A lone tryptophan sits amid the helical site considered here, with tyrosines on one side and a greasy stretch of valine, methionine and leucine on the other. The target is a MATH domain-containing protein from Caenorhabditis remanei, possibly just one domain of it.

Target: MINDEYLESIAVVSMMLLDPEGFRRKMETDEEFRKKQMAWYEKQKAVYAEEERLEKEMKKKCNLKEKVEELDPKALEMAEKKKERNKRSRENKKKKKLIQKEAEAVKKMDSDANRSDEIRNIND

Starting minibinder, 77 residues: SKEKIEKEIKILKSLKSEAFDKELKKFKELIIIIYEKVKEKDLEEAQKYYDEYMKKFKNDFIRIYVHYWYKNFIKAN

Predicted starting complex, target first:
Amino acid sequence: MINDEYLESIAVVSMMLLDPEGFRRKMETDEEFRKKQMAWYEKQKAVYAEEERLEKEMKKKCNLKEKVEELDPKALEMAEKKKERNKRSRENKKKKKLIQKEAEAVKKMDSDANRSDEIRNIND
Amino acid sequence: SKEKIEKEIKILKSLKSEAFDKELKKFKELIIIIYEKVKEKDLEEAQKYYDEYMKKFKNDFIRIYVHYWYKNFIKAN
């Protein structure tokens, strides 16, 4: 579902990202544009605050279900398995990053020792 | 009102900061990542990147635009 508010927001985001100086000038010099963006911003703040309130209300209901599920061995077992999967995934990501950083450091040491022999983009 | 004018001035000042430009660059990065994850139909991963990047956005004006964009982009896909 596409609506005019969303299309307008995309146009504004595009201006901010592609021409930030132009966006700043328009906010400073075009009072109608500025007032529209400020009103829209305040509106979305209220919408976001209401969404957050509803999300907290949903979490309260889920916490009550979790207390009941804590008495259910199957639900408890599933939650523990999910935690272990997430923990292992995070540990593997950390190990992969560390290995990559160490490999890059070794490449830098090799580059420094054999500078004249290597033509590479090692800085990005 | 005086309070409303003060809020506008604060936001206008924030638009000129180096931090604002850095956060716009992060927003560009996030858009590309989310678009790729949605194209791959990996909405769980898209959500993880969104959550992680939202911690990096400090400008309230930018945060509202990022949130609104993401909510509607995911809904449309």

All structures and binding effects below were predicted by computation, never measured.

Initially, binder helix 1 lay against target F23, M27 and M38, ringed by salt bridges to R24, E28 and R34. Helix 2 covered target V13, M16 and L17, while helix 4 ran along W40, Y41 and Y48. Each round mutated the baseline, meaning the best binder up to then.

## Round 1

The F20->Y/D21->G/Y68->H variant kept the baseline's predicted binding strength. On helix 4, H68 still touched target W40 and Q44 but lost the tyrosine's reach to E5, Y6 and S9. G21 gave up the salt bridge to target R24. Possibly compensating, Y20 hydrogen-bonded to the backbone of target P20, and the shifted binder paired its K7 with target E42.

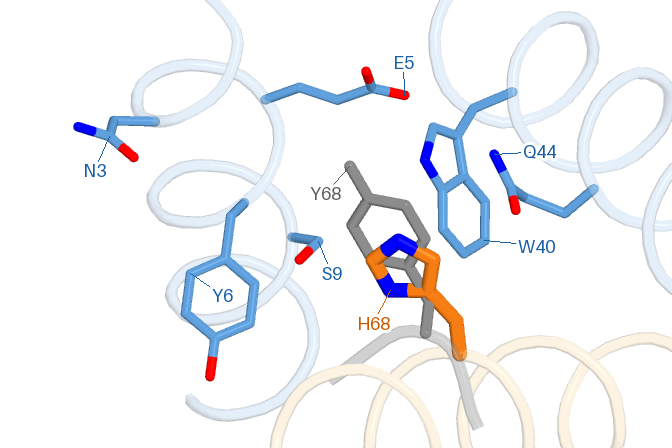
Y68->H near target Y6, W40 and Q44, with the old side chain gray, the new one orange and target residues blue. Throughout, dashed lines are the polar contacts of just the one model drawn; the discussion ignores those that don't recur across predictions.

## Round 2

With I64->V/Y68->Q/F73->M, the complex was predicted to be looser. The shorter V64 no longer reached target K45 or Y48, Q68 retained only W40, and M73 lost a marginal touch on Y6. Thinner packing along helix 4 was a plausible cause.

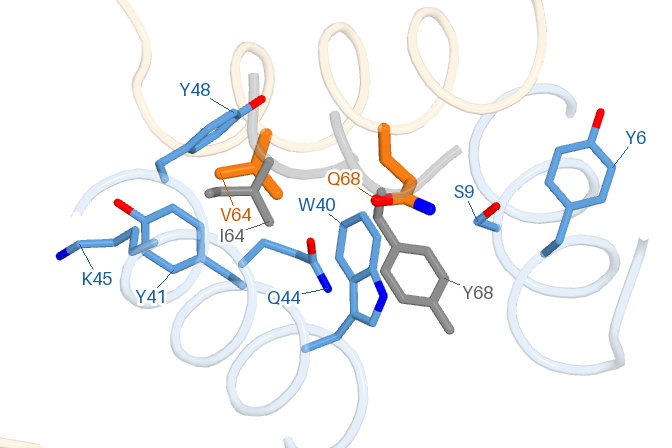
I64->V and Y68->Q with target Y6, W40, Y41 and Y48.

## Round 3

The modelled interaction suffered badly with E8->I/L12->F/D21->A. I8 and A21 could not pair with target R34 and R24, and the bulkier F12 found no partners beyond the leucine's M27 and R34. The binder shifted, and its L15 lost a backbone hydrogen bond to R24. No single mutation could be blamed.

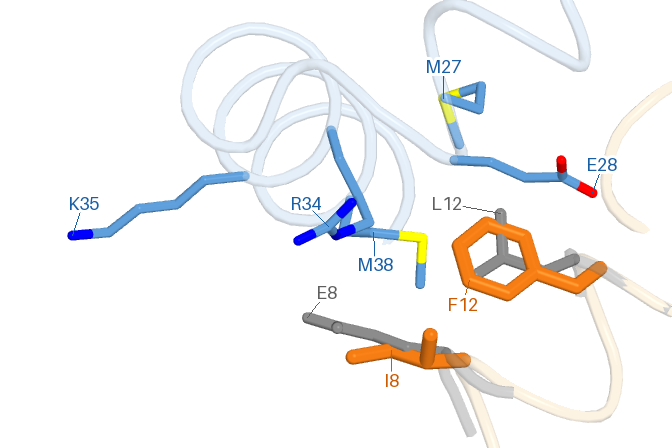
L12->F and E8->I beside target M27, R34 and M38.

## Round 4

K28->Y/F61->Y lost a great deal of predicted strength. No reliable pose emerged, so only the old contacts offered clues. Binder K28 had hydrogen-bonded to the backbone of target L17, and F61 had packed against F23 and Y41, where an added hydroxyl might have been hard to bury.

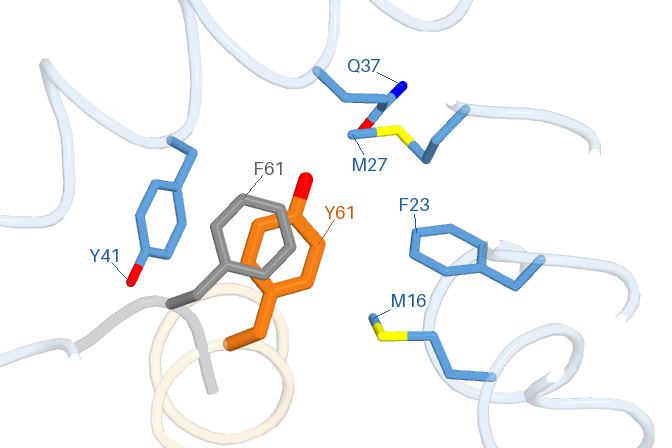
F61->Y with target F23, M27 and Y41.

## Round 5

The complex bearing E8->A/Y68->I came out much looser in the prediction. A8 still touched target M38 but dropped the R34 salt bridge. I68 kept W40 and Q44 while losing E5, Y6 and S9, a gap that a short, branched side chain probably could not span.

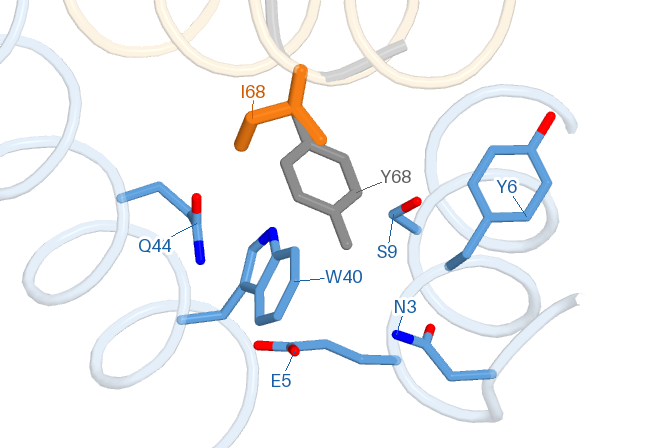
Y68->I among target E5, Y6, S9, W40 and Q44.

## Round 6

Predicted binding suffered with I11->M/Y68->K. M11 preserved the contacts with target M38 and Y41. K68 hydrogen-bonded to target Q44 but, like the earlier replacements, let go of the target's first helix. That made the missing ring the likelier culprit, though round 1 had tolerated a similar loss.

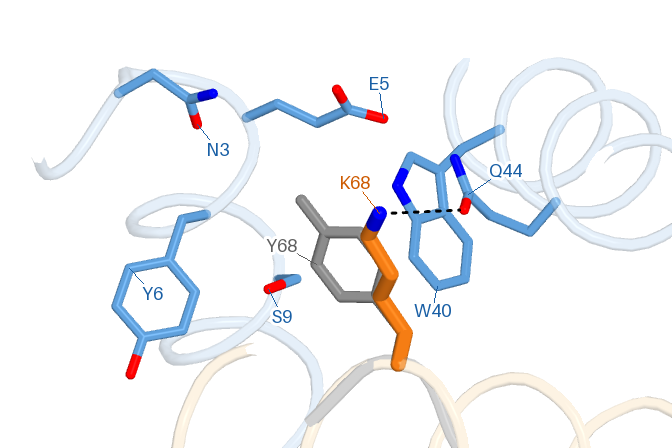
Y68->K near target Y6, W40 and Q44.

## Round 7

I62->L/H67->K gained predicted strength and became the baseline. L62 grazed target M16, where isoleucine had made no lasting contact. K67 stayed against target Y48 but lost the histidine's hydrogen bond to E51. As the pose shifted, binder K71 also settled onto Y48. Lysine's long chain can lie well on an aromatic face, but these small changes did not clearly explain the gain.

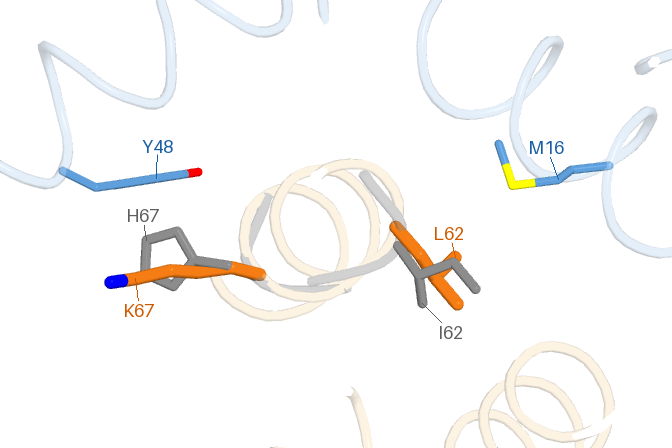
H67->K and I62->L with target M16 and Y48, the old binder laid onto the new pose.

## Round 8

With K28->I/Y65->L, the computed complex was far looser, and its pose was uncertain. Binder Y65 had packed against target V12, V13, M16 and W40 and hydrogen-bonded to Q37. Leucine offered neither ring nor hydroxyl, and isoleucine could not supply K28's side-chain hydrogen bonding.

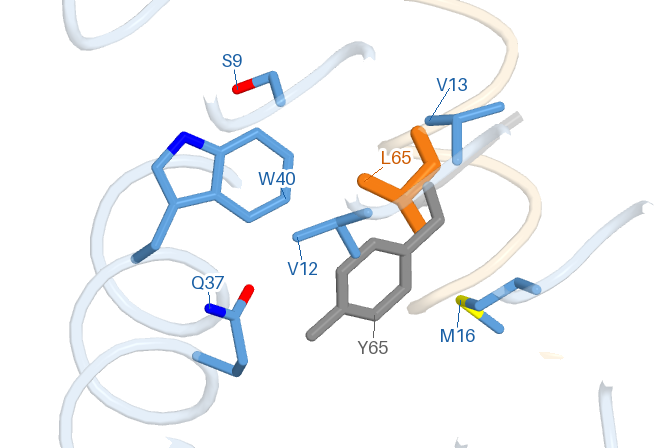
Y65->L with target V13, M16, Q37 and W40.

## Round 9

The predicted interaction suffered heavily with E8->D/L15->M/F27->Q. D8 lost the salt bridge to target R34, and M15 lost M27. Polar Q27 left target V13 and L17, and binder L24 also came away from M16 and L17. Uncovering that hydrophobic patch may have been the main cost.

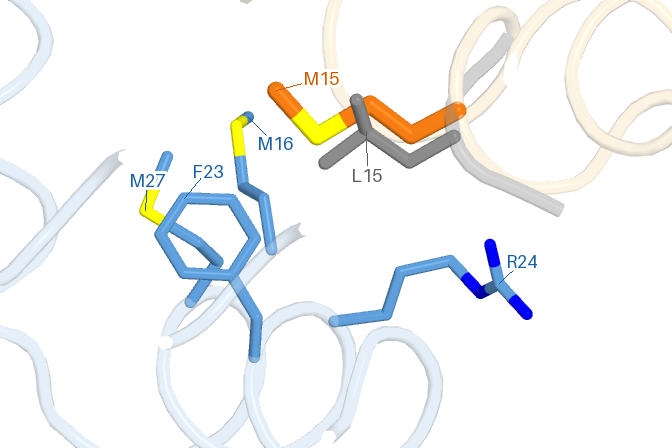
L15->M beside target F23, R24 and M27.

## Round 10

Y65->M/K71->N/N72->L lost modelled strength against the baseline. M65 kept the tyrosine's packing partners without its hydrogen bond to target Q37. N71 gave up the E51 salt bridge and most contact with Y48. L72 stayed on target Y6, but binder Y68 slipped off E5 and Y6, so several losses could have contributed.

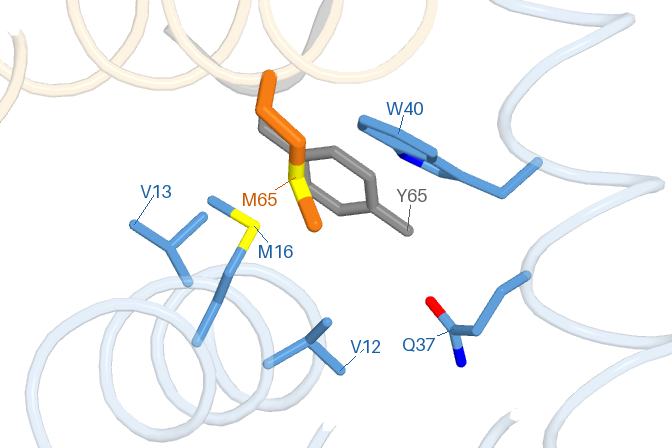
Y65->M among target V12, V13, M16, Q37 and W40.

## Round 11

The complex with K16->L/D21->L/L62->I was predicted to be much looser. L16 and L21 touched target R24 and P20 respectively, but the salt bridges to E28 and R24 were gone, as was binder L15's backbone hydrogen bond. I62 withdrew from target M16. Nonpolar contact seemed a poor substitute for pairing charges along this rim.

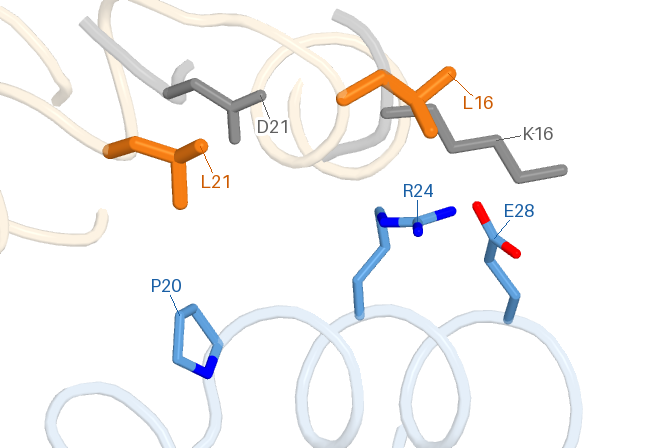
K16->L and D21->L near target P20, R24 and E28.

## Round 12

The computed interaction suffered severely with L15->W/K16->E. W15 retained target F23, R24 and M27 but lost the backbone hydrogen bond to R24. E16 placed a negative charge beside target E28, probably turning attraction into repulsion.

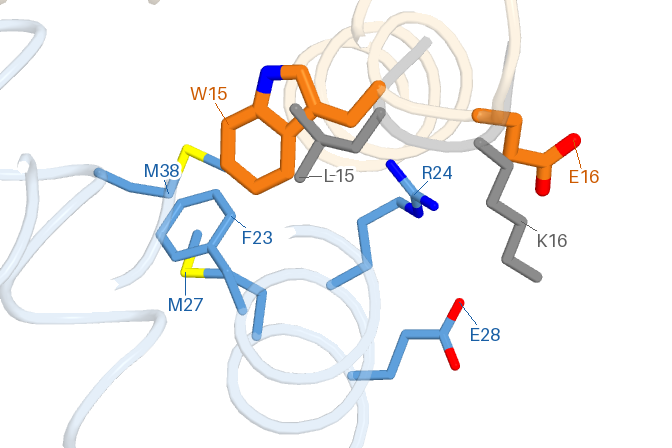
L15->W and K16->E facing target F23, R24, M27 and E28.

## Round 13

F27->Y/D60->K/I64->V held the baseline's predicted strength. Y27 still covered target V13 and L17, and K60, like the aspartate, only brushed Y41. V64 again lost target K45 and Y48, this time without apparent cost, which pointed suspicion in round 2 toward the other mutations.

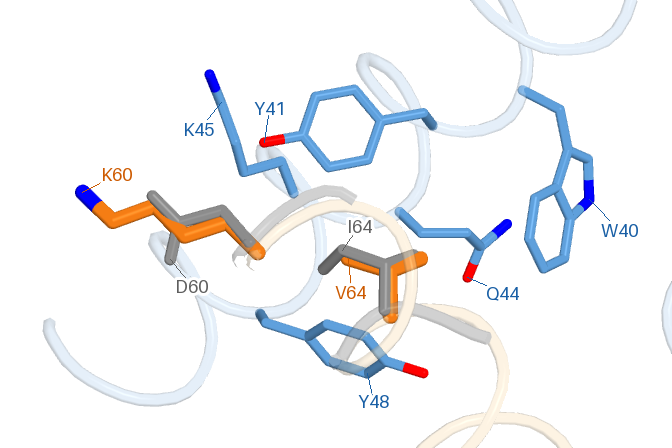
I64->V and D60->K along target W40, Y41, K45 and Y48.

## Round 14

The complex bearing E45->G/I64->T/K67->R was predicted to be about as tight as before. Binder position 45, on helix 3, had no stable target contact either way. T64 kept only target Y41 and Q44, while R67 stayed on Y48 and added a salt bridge to E51, perhaps offsetting the lost packing.

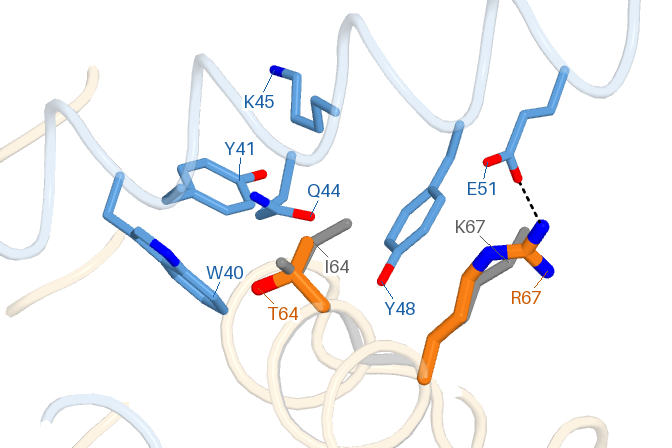
I64->T and K67->R with target Y41, Q44, Y48 and E51.

## Round 15

Predicted binding suffered greatly with F20->G/F61->R/Y65->F, and the binder could not be placed confidently. G20 removed a ring that had rested on target M16, and F65 lacked the hydroxyl for Q37. R61 put a charge where phenylalanine had packed against target M27 and Y41, probably an unfavorable setting.

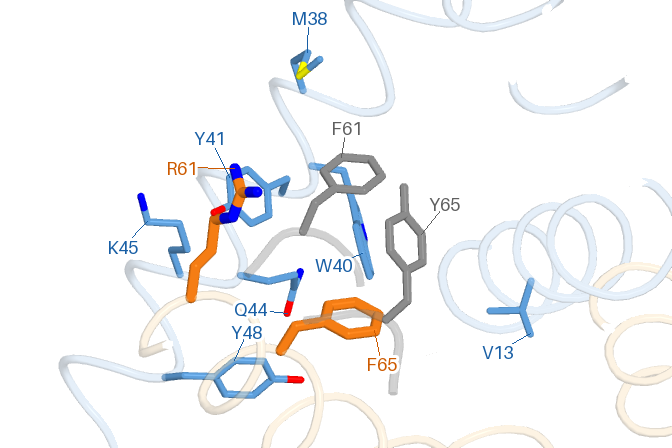
Y65->F and F61->R with target V13, W40 and Y41, the variant laid onto the earlier design's pose.

## Round 16

K4->Y/Y65->H/W69->L gained predicted strength and took over as the baseline. On helix 1, Y4 reached target M38, which the lysine had not engaged. H65 kept the tyrosine's packing partners without the Q37 hydrogen bond. Where W69 had only skimmed target Y6 and I10, L69 packed against Y6, S9, I10 and V13, and binder Y68 gained a hydrogen bond to E5. Smaller side chains may have let helix 4 seat better, although no mutation was tested alone.

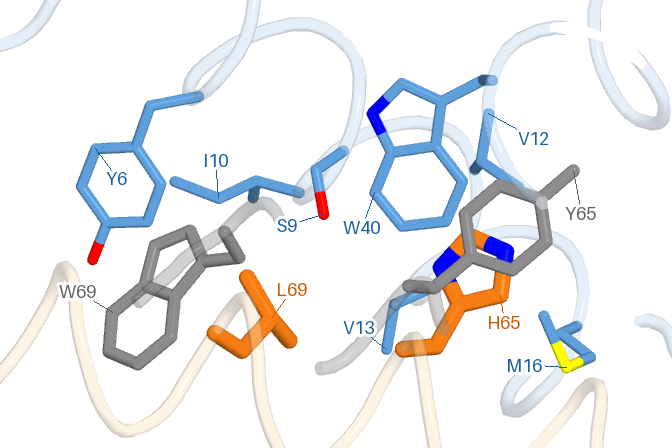
Y65->H and W69->L against target Y6, I10, V13, M16 and W40.

## Round 17

With L15->F/F61->L/K67->R, the modelled complex was looser. F15 preserved the leucine's contacts, and R67 paired with target E52. However, L61 left target F23, Q37 and Y41 for M16, and binder I11 also lost Y41. The ring at 61 seemed to have helped hold the interface's center together.

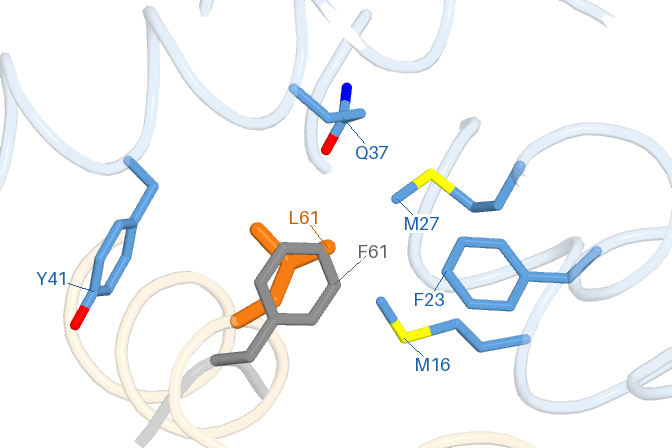
F61->L among target M16, F23, Q37 and Y41.

## Round 18

The predicted interaction was essentially unaffected by E8->D/K71->Y, and the baseline stayed. D8 lost the salt bridge to target R34, Y71 left Y48 and E51, and binder Y4 came off M38. The contacts did not explain this tolerance, but it suggested that neither salt bridge was indispensable.

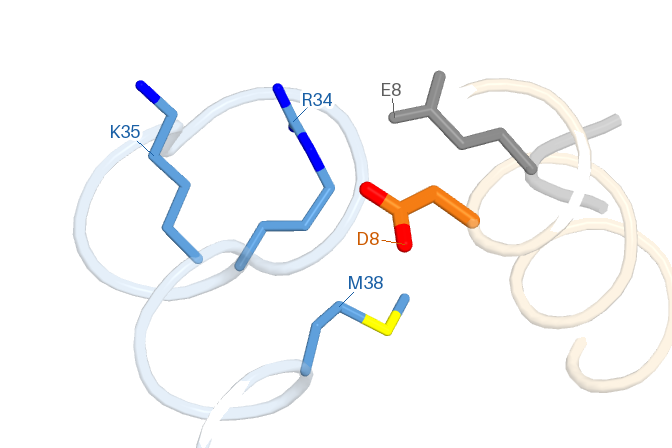
E8->D beside target R34, K35 and M38.

## Round 19

E8->L/L24->F/F61->V lost much of the baseline's predicted strength and yielded no trustworthy pose. L8 could not form a salt bridge with target R34. F24 added bulk where leucine had fitted against target M16, L17 and P20, and V61 was probably too small to span F23 and Y41.

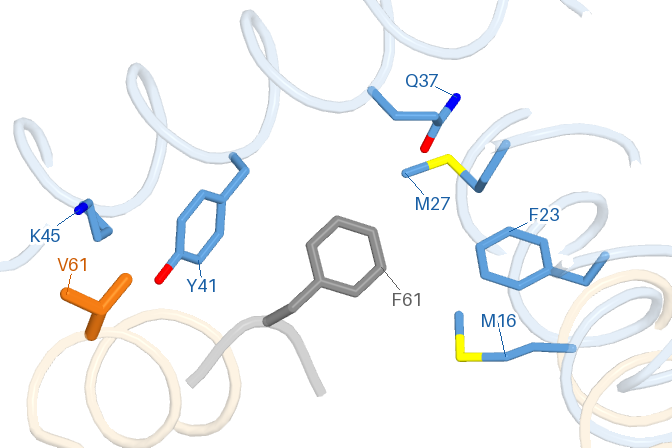
F61->V with target F23, Q37 and Y41, the variant laid onto the earlier design's pose.

## What the predictions favor

The best design came from round 16 and carried K4->Y/I62->L/Y65->H/H67->K/W69->L. Its interface was confidently modelled, and its predicted binding was far better than that of the start.

Final binder: SKEYIEKEIKILKSLKSEAFDKELKKFKELIIIIYEKVKEKDLEEAQKYYDEYMKKFKNDFLRIHVKYLYKNFIKAN

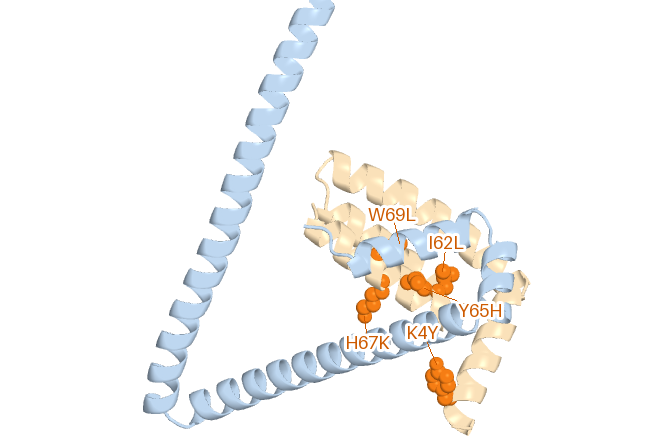
The final complex, target pale blue and binder pale orange, with side chains that differ from the start as orange spheres.

Since mutations always came in groups, individual preferences remained inferences. The predictions favored a hydrophobic center, with binder F61 against target F23 and Y41, leucines at 12, 15 and 24, and an aromatic at 27 over target V13 and L17. Along helix 4, they favored H65 and L69 together on the target's first helix, with Y68 bridging from there to W40. L62, a long basic residue at 67 beside target Y48, and Y4 on target M38 accompanied the gains.

At the rim, the predictions favored keeping binder K16 opposite target E28 and K28 at the backbone of L17. Position 64 tolerated smaller residues, and the salt bridges from 8, 21 and 71 could each be lost in some combination. The changes to avoid were replacing F61, stripping the ring from 27 or 68, and putting a nonpolar or acidic residue at 16, all of which appeared only in variants predicted to bind more weakly.